Interviewer: The target is the SH2 domain of mouse SH2 domain-containing adapter protein D.

Its sequence: WFHGPLSRAEAENLLSLCKEGSYLVRLSETRAQDCILSLRSNQGSMHLKFARTRENQVVLGQHSGPFPSIPELVLHYSARPLPVQGAEHLALLYPV

The starting antibody Fv, with every chain numbered sequentially: VH: QVQLQESGAEVMKPGASVKISCKATGYTFTDAIMEWMKQRPGGGLEYIGEIIPLSGLTYYNEKFKGKATFTADTSSNTAYMQLSSLTSEDSAVYYCARLHILDSYWGQGTTLTVSS VL: DIELTQSPATLSVTPGDSVSLSCRASQSVKRFLHWYQQKSHEPPRLLIKYASTLASGIPSRFSGSGSGTDFTLSINSVETEDFGMYFCGQNSELPTTFGGGTKLEIK

The two are predicted to dock like this:
């Protein structure tokens, strides 16, 4: 599910034929240090930026618990509701 | 083929500790969460908590804090649950399970009997 | 903690009957409700995931419906291998919780 450098448009192309809950993690091509979660919803693709806390933990938005790494955050939300307003009905179900 | 093999049945005295193992095969151990459940006679299932083997991060159901301790050994692909200060209320079947990746896999269960 | 209430506690049926099992959540679990079957001396087996999706290898006579707080597992034309315990479980919020179970037994 990790794709390295991938543009938003390329991520949307990969997700356009996928069912809801399909996802990938990519590096931003415009902000090289940023990791992005791209997700298929029934309303189209969503793109969510991972952030790091002062303690060097990873979060997704303001409501996620902190995790030591992106793989752990993804594992936690692979079957559970995402901590993101507007996507709380979704989980990271199908890695692309 | 995914398989979770638990350690064998245990008979323990009150006040002792026991360590139950769960060996995983058929998948990359660090790619999934390992969960632990308790089932007492009468059939009710209780979630004890979980461990993420990738880093050792744990979550415990409040009911089991201080009772259960999880560890994972990524070199042997084995998760462990230690139960401390055993009482007769700890007599149950204990399962490890891998949930959350489109399907579920459960260990065969470990029967613990705590008696004087 | 989210409480899951299953009803009835016991269903006695003859093979060939169709049945429905209920699970009600104390608050919305959205679609994060799963159904498990457990036969005597066996670990639970996943039947239905995310309220209505049939798990791999499960016969099509099993189906699930509902969302939010009210969920139903249906078995069309019960077979002899279907007798046992049925549990609902939610992972919408930690801690994961399970219902008290419904025993499906031969009449």
């Amino acid at each position: 599910w990790f794709h390295g450098p991938l543009s938003r448009a390329e991520a949307e192309n990969l997700l356009s034929l996928c069912k809801e809950g399909s996802y990938l993690v990519r590096l931003s091509e415009t902000r090289a240090q940023d990791c992005i979660l791209s997700l298929r919803s029934n309303q189209g693709s969503m793109h969510l930026k991972f952030a790091r806390t002062r303690e060097n933990q990873v979060v997704l938005g303001q409501h996620s618990g902190p995790f030591p790494s992106i793989p752990e955050l993804v594992l936690h939300y692979s079957a559970r509701p995402l901590p993101v307003q507007g996507a709380e009905h979704l989980a990271l179900l199908y890695p692309v | 083929q995914v398989q979770l093999q638990e350690s064998g049945a245990e008979v323990m005295k009150p006040g002792a500790s026991v360590k139950i193992s769960c060996k995983a095969t058929g998948y990359t151990f660090t790619d999934a969460i390992m969960e632990w459940m308790k089932q007492r006679p009468g059939g009710g299932l209780e979630y004890i908590g979980e461990i993420i083997p990738l880093s050792g991060l744990t979550y415990y159901n409040e009911k089991f804090k201080g009772k259960a301790t999880f560890t994972a050994d990524t070199s042997s692909n084995t998760a462990y649950m230690q139960l401390s200060s055993l009482t007769s209320e700890d007599s149950a079947v204990y399962y490890c399970a891998r949930l959350h990746i489109l399907d579920s896999y459960w260990g065969q269960g470990t029967t613990l009997t705590v008696s004087s | 903690d989210i409480e899951l209430t299953q009803s009835p506690a016991t269903l006695s049926v003859t093979p060939g009957d169709s049945v429905s099992l209920s699970c009600r959540a104390s608050q919305s679990v959205k679609r994060f409700l799963h159904w498990y079957q457990q036969k005597s001396h066996e670990p639970p087996r996943l039947l239905i995931k995310y309220a209505s999706t049939l798990a791999s290898g499960i016969p099509s006579r099993f189906s699930g419906s509902g969302s939010g707080t009210d969920f139903t597992l249906s078995i069309n034309s019960v077979e002899t291998e279907d007798f046992g315990m049925y549990f609902c479980g939610q992972n919408s919020e930690l801690p994961t919780t399970f219902g008290g179970g419904t025993k499906l037994e031969i009449k």

Designer: All structures and effects on binding here are judgments from a computer model, not measurements.

Interviewer: The first mutant is heavy H100Y/L102V with light Y50V. What happens?

Designer: Heavy H100 grazes target S78, heavy L102 rests on target Y94, and light Y50 on target L93. With the mutations, predicted binding is weaker than at the start. Heavy Y100 skims target L75 and S78, and heavy V102 meets target L93 and Y94. Light V50 holds no lasting contact, so losing that ring may contribute.

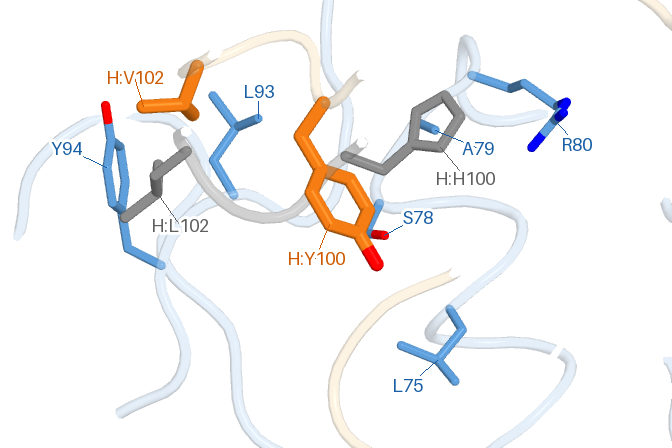
Heavy L102V/H100Y near target L75, S78, L93 and Y94, with old side chains gray, new ones orange and target residues blue. Here and below, any dashes link polar atoms that lie close in one sampled model; a bond that most other predictions lack is treated as absent in the text.

Interviewer: What about heavy E50A/L57I with light F32D?

Designer: Heavy E50 forms a salt bridge with target R80, heavy L57 touches target F67, and light F32 nestles against target R80, P81, H89 and A91. Predicted binding is far weaker, with no reliable placement of the antibody. Removing either the charge pair or the ring could be responsible.

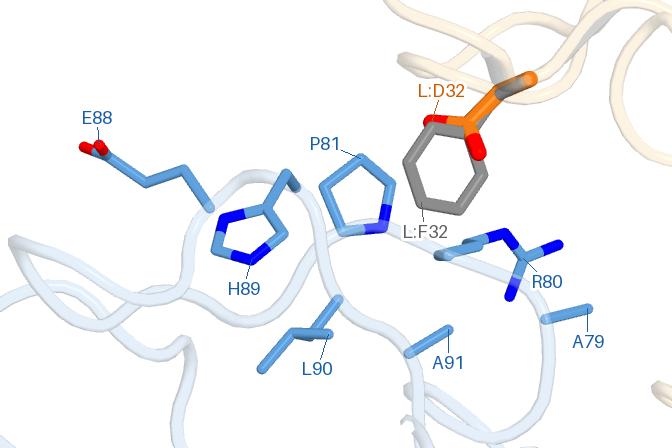
Light F32D, overlaid on the incumbent's pose, near target R80, P81, H89 and A91.

Interviewer: And light F32D alone, trading that ring for an acid?

Designer: It is predicted to destabilize the complex severely, again leaving the pose uncertain. A small, charged group probably cannot replace a broad nonpolar face against target P81 and A91.

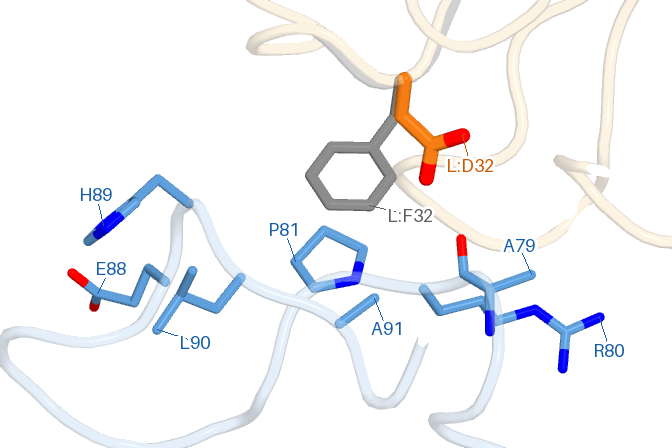
Light F32D on the incumbent's pose, beside target P81, H89 and A91.

Interviewer: What does light L94Y do?

Designer: The leucine only brushes target H76 and R80. Predicted binding is essentially unchanged, so the starting design remains the incumbent. The tyrosine lies against both and hydrogen-bonds to target R80, as do light T96 and the light N91 backbone. The contacts don't explain why these additions bring no gain.

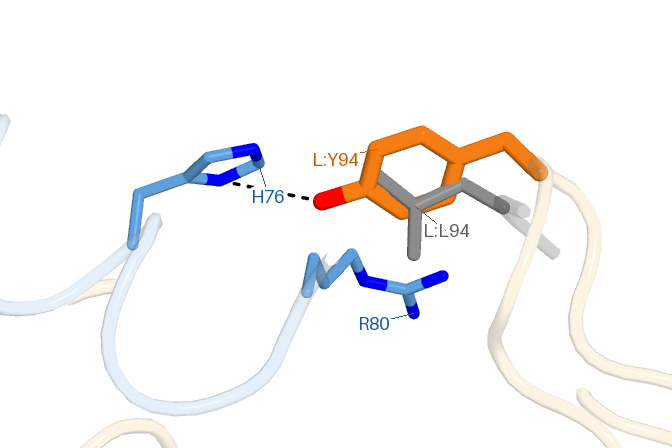
Light L94Y beside target H76 and R80.

Interviewer: How does heavy L102F with light F32Y/Y50E fare?

Designer: Heavy L102 and light Y50 cover target Y94 and L93, and light F32 the patch around target P81. Predicted binding is much weaker, and no dependable pose emerges. An acid beside target L93 or an extra hydroxyl in that patch may fit poorly, but the effects aren't separated.

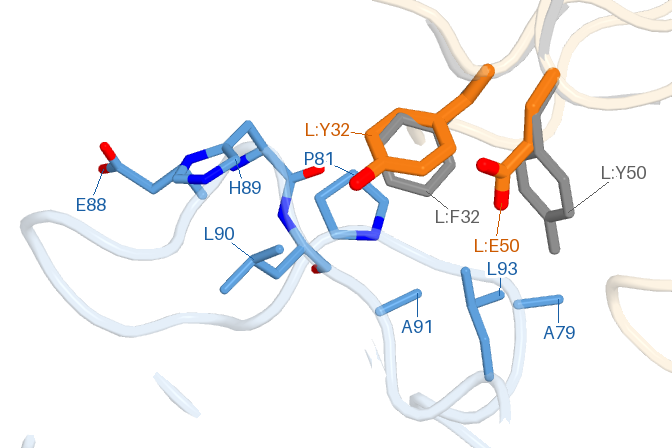
Light F32Y/Y50E, overlaid on the incumbent's pose, near target P81, H89, A91 and L93.

Interviewer: Next is heavy A32L/E50Y/S55Y.

Designer: Heavy A32 grazes target L75, heavy E50 pairs with target R80, and heavy S55 hydrogen-bonds to target E72. The mutant is predicted to destabilize the complex greatly, and its placement is unresolved. Lost polar partners and crowding by larger side chains are both plausible causes.

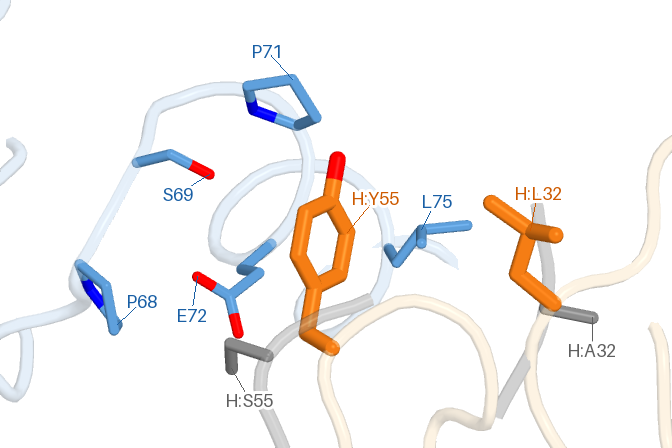
Heavy S55Y/A32L near target P68, E72 and L75.

Interviewer: And heavy S55Y with light K30Y/N91L?

Designer: Heavy S55 bonds to target E72, light K30 leans on target E88, and light N91 hydrogen-bonds to the backbone of target A79. Predicted binding is far weaker, without a trustworthy pose. Two hydrogen-bonding side chains change together, so neither takes the blame alone.

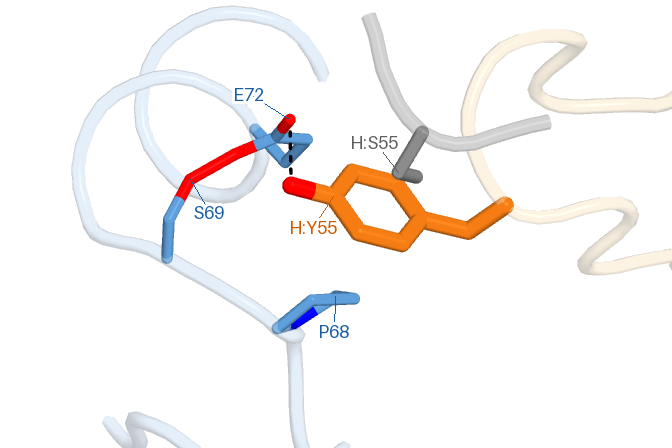
Heavy S55Y beside target P68, S69 and E72.

Interviewer: What of heavy I52L/S55T with light Y50V?

Designer: Both heavy residues contact target E72, while light Y50 covers target L93. A large destabilization is predicted, with no clear docking arrangement. The heavy mutations are chemically mild, so their altered branching may matter, or the missing light-chain ring may.

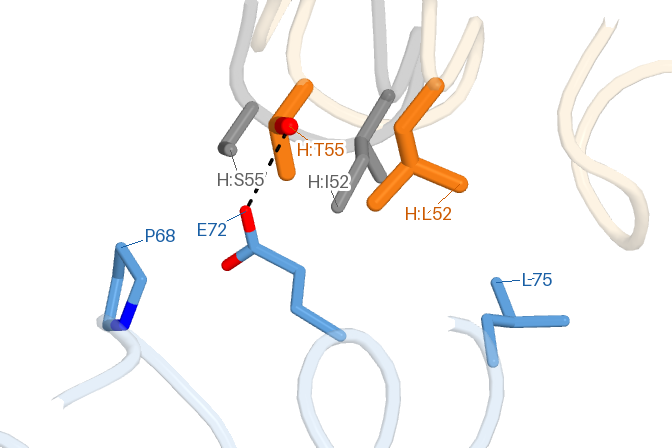
Heavy I52L/S55T near target P68, E72 and L75.

Interviewer: How about light F32M?

Designer: This replaces the ring against target R80, P81, H89 and A91 with a flexible nonpolar chain. Predicted binding is much weaker, and the pose is uncertain. Hydrophobicity alone seems insufficient; the patch probably favors a flat, rigid surface.

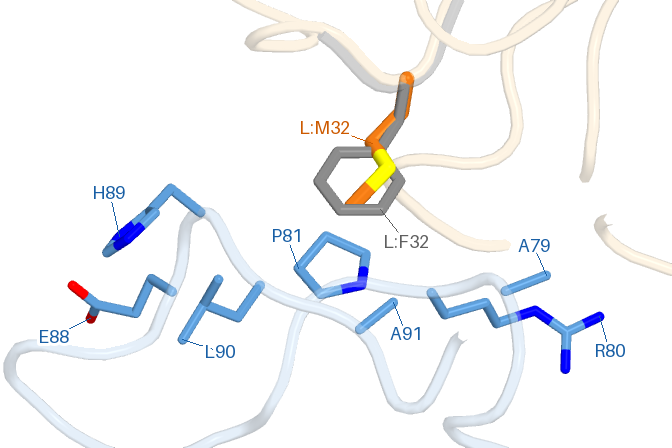
Light F32M, overlaid on the incumbent's pose, near target R80, P81, H89 and A91.

Interviewer: Next comes heavy I52F with light Y50F/L94Y.

Designer: Heavy I52 touches target E72, light Y50 touches target L93, and light L94 skims target H76 and R80. Predicted binding is stronger, and this mutant becomes the incumbent. Heavy F52 spans target F67, E72 and H76, while light F50 keeps target L93. Light Y94 lies against target H76 and R80, hydrogen-bonding to the histidine. Heavy S55 gains target P68, and light T96 and the light N91 backbone bond to target R80. Since light L94Y alone is neutral, the gain probably needs at least one new phenylalanine.

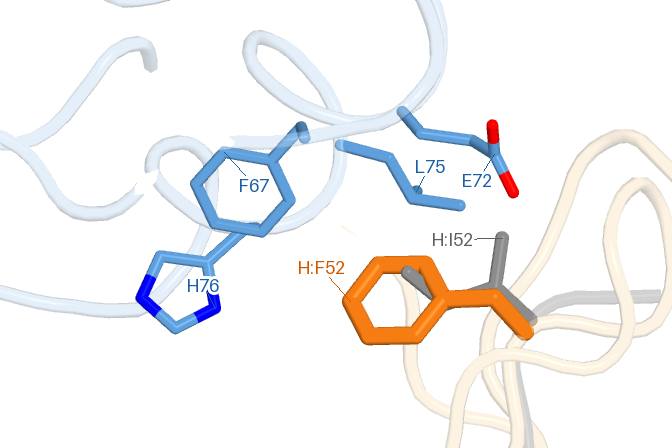
Heavy I52F among target F67, E72, L75 and H76.

Interviewer: On that incumbent, what does heavy A32R/L99K with light F50I do?

Designer: Heavy A32 brushes target L75, heavy L99 sits on target A79, and light F50 on target L93. Predicted binding becomes far weaker. Those contacts persist, but heavy K99 puts a positive charge near target R80, so repulsion may contribute.

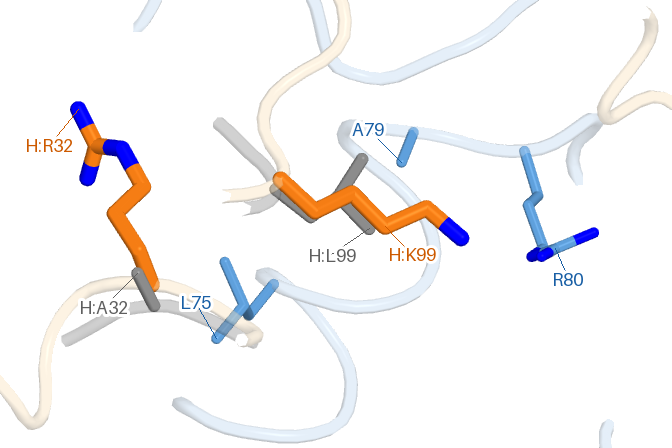
Heavy L99K/A32R near target L75, A79 and R80.

Interviewer: And heavy I33M/L54Y with light F50Y?

Designer: The old residues meet target L75, E72 and L93, respectively. The combination is predicted to destabilize the complex substantially. Heavy M33 and light Y50 keep their partners, but heavy Y54 hardly reaches target E72, and heavy L57 loses target F67. The bulkier tyrosine may displace its loop.

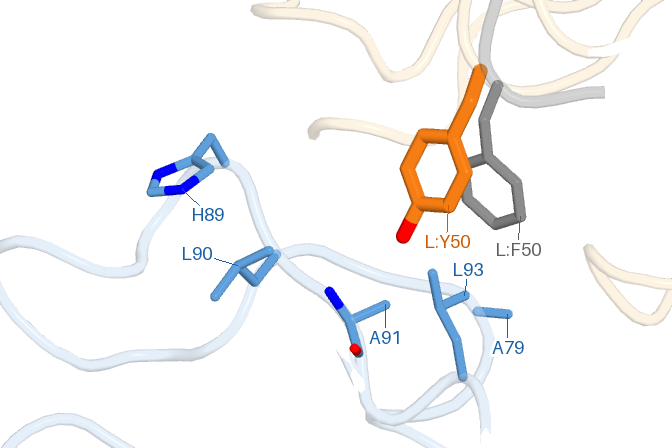
Light F50Y near target A79, A91 and L93.

Interviewer: What happens with light N91R?

Designer: The asparagine hydrogen-bonds to the backbone of target A79, and through its own backbone to target R80. The mutation is predicted to stabilize the complex and is carried forward. Arginine retains only the second bond and brings a like charge near target R80, so these contacts don't explain the gain.

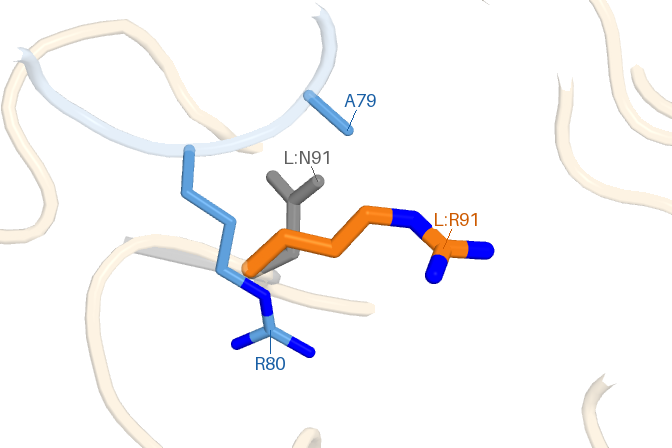
Light N91R beside target A79 and R80.

Interviewer: How does heavy I101R/L102M with light K30Y fare?

Designer: Heavy I101 contacts target S78 and L93, heavy L102 target L93 and Y94, and light K30 target E88. Predicted binding is stronger, and all three mutations join the incumbent. Heavy R101 now lies along target S78 and P95, heavy M102 meets target A79 and L93, and light Y30 covers target E88 and H89. Longer chains and an added ring may fit this surface better, though no mutation is isolated.

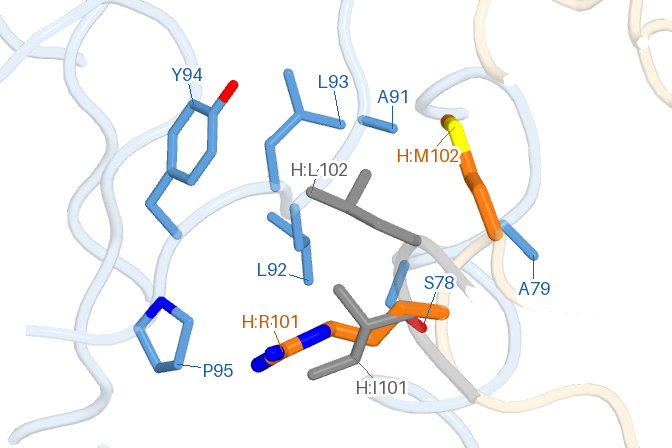
Heavy I101R/L102M near target S78, A79, L93, Y94 and P95.

Interviewer: What about light F32L?

Designer: The ring now touches target A79, R80, P81, H89 and A91. With leucine, predicted binding is weaker, so the incumbent stays. Only target R80 and P81 remain in contact, suggesting that leucine is too small to span the patch.

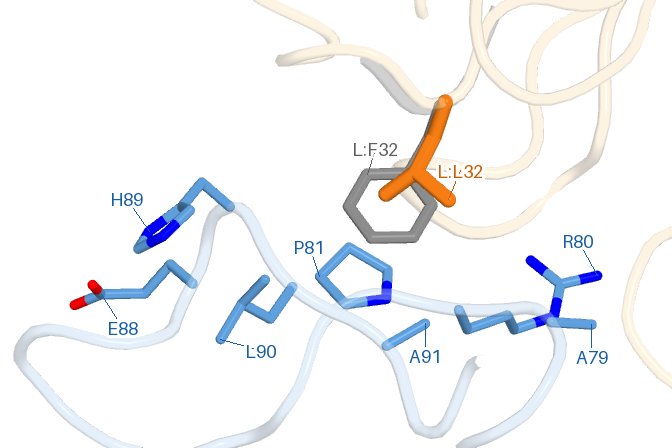
Light F32L near target A79, R80, P81, H89 and A91.

Interviewer: Next is heavy I33E/L54M with light Y30R.

Designer: Heavy I33 rests on target L75, heavy L54 on target E72, and light Y30 on target E88 and H89. Predicted binding is far weaker. Both heavy positions keep their partners, and heavy E33 adds a salt bridge to target R80. Light R30 bonds to the backbone of target E88 but leaves target H89. Meanwhile, heavy L99 loses target A79, and light R91's packing and light T96's bond with target R80 disappear. The new charge pair may disrupt the network around that arginine.

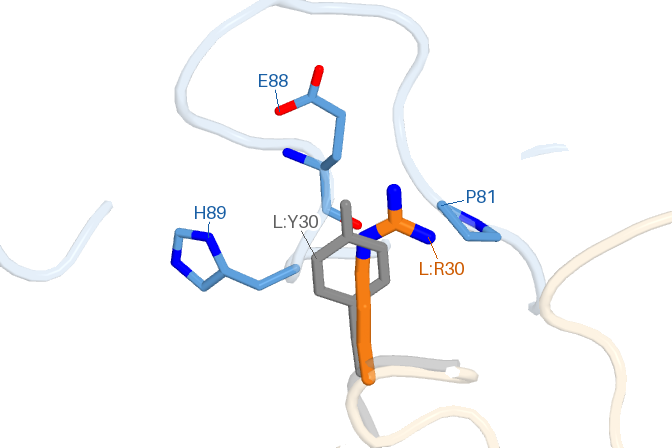
Light Y30R beside target P81, E88 and H89.

Interviewer: And heavy I33Y/M102L with light Y30K?

Designer: Heavy I33 touches target L75, heavy M102 target A79 and L93, and light Y30 target E88 and H89. The mutant is predicted to destabilize the complex sharply. Heavy Y33 meets target L75 and H76 and bonds to the backbone of target E72, while heavy R101 bonds to target Y23. However, heavy L102 has no stable partner, and light K30 keeps only target E88. Heavy F52 loses target H76, and heavy L54 and the heavy S55 backbone lose target E72, perhaps because the tyrosine pushes their loop aside.

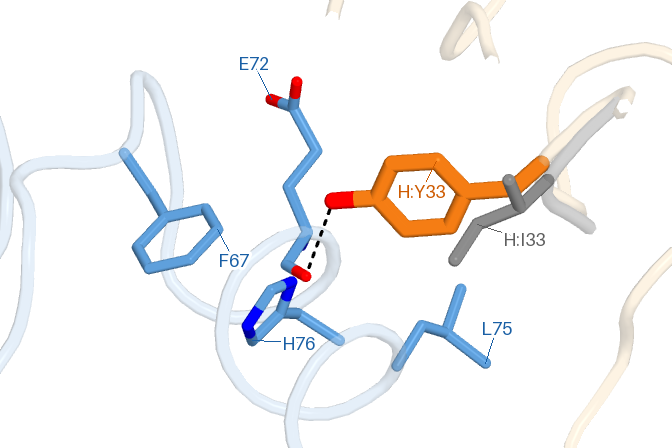
Heavy I33Y among target F67, E72, L75 and H76.

Interviewer: Which design is best overall?

Designer: The one carrying heavy I52F/I101R/L102M and light K30Y/Y50F/N91R/L94Y, whose predicted binding is far stronger than at the start, with a confidently modelled interface.

Its sequence: VH: QVQLQESGAEVMKPGASVKISCKATGYTFTDAIMEWMKQRPGGGLEYIGEIFPLSGLTYYNEKFKGKATFTADTSSNTAYMQLSSLTSEDSAVYYCARLHRMDSYWGQGTTLTVSS VL: DIELTQSPATLSVTPGDSVSLSCRASQSVYRFLHWYQQKSHEPPRLLIKFASTLASGIPSRFSGSGSGTDFTLSINSVETEDFGMYFCGQRSEYPTTFGGGTKLEIK

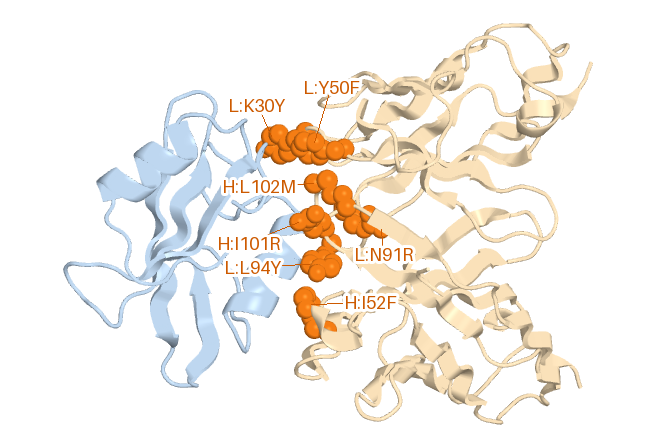
The whole final complex, with the target pale blue, the binder pale orange and side chains that differ from the start as orange spheres.

Interviewer: What does this target want from a binder?

Designer: The predictions most clearly favor phenylalanine at light 32, spread over the patch around target P81 and H89, and arginine over asparagine at light 91. Single mutations support both.

The other preferences come from combinations and modelled contacts. Target R80 takes an acid at heavy 50 and hydrogen bonds from light Y94 and T96. The helix bearing target E72, L75 and H76 suits an aromatic at heavy 52, aliphatic residues at heavy 33 and 54, and a small serine at heavy 55. Nonpolar heavy L99, heavy M102 and light F50 cover target A79 and L93, while the long heavy R101 reaches target P95 and the ring of light Y30 covers target E88 and H89.

The predictions argue against replacing light F32, removing the ring at light 50, enlarging heavy 33, 54 or 55, or putting lysine at heavy 99. They also disfavor mutants that gain a salt bridge or hydrogen bond while giving up the packing around it.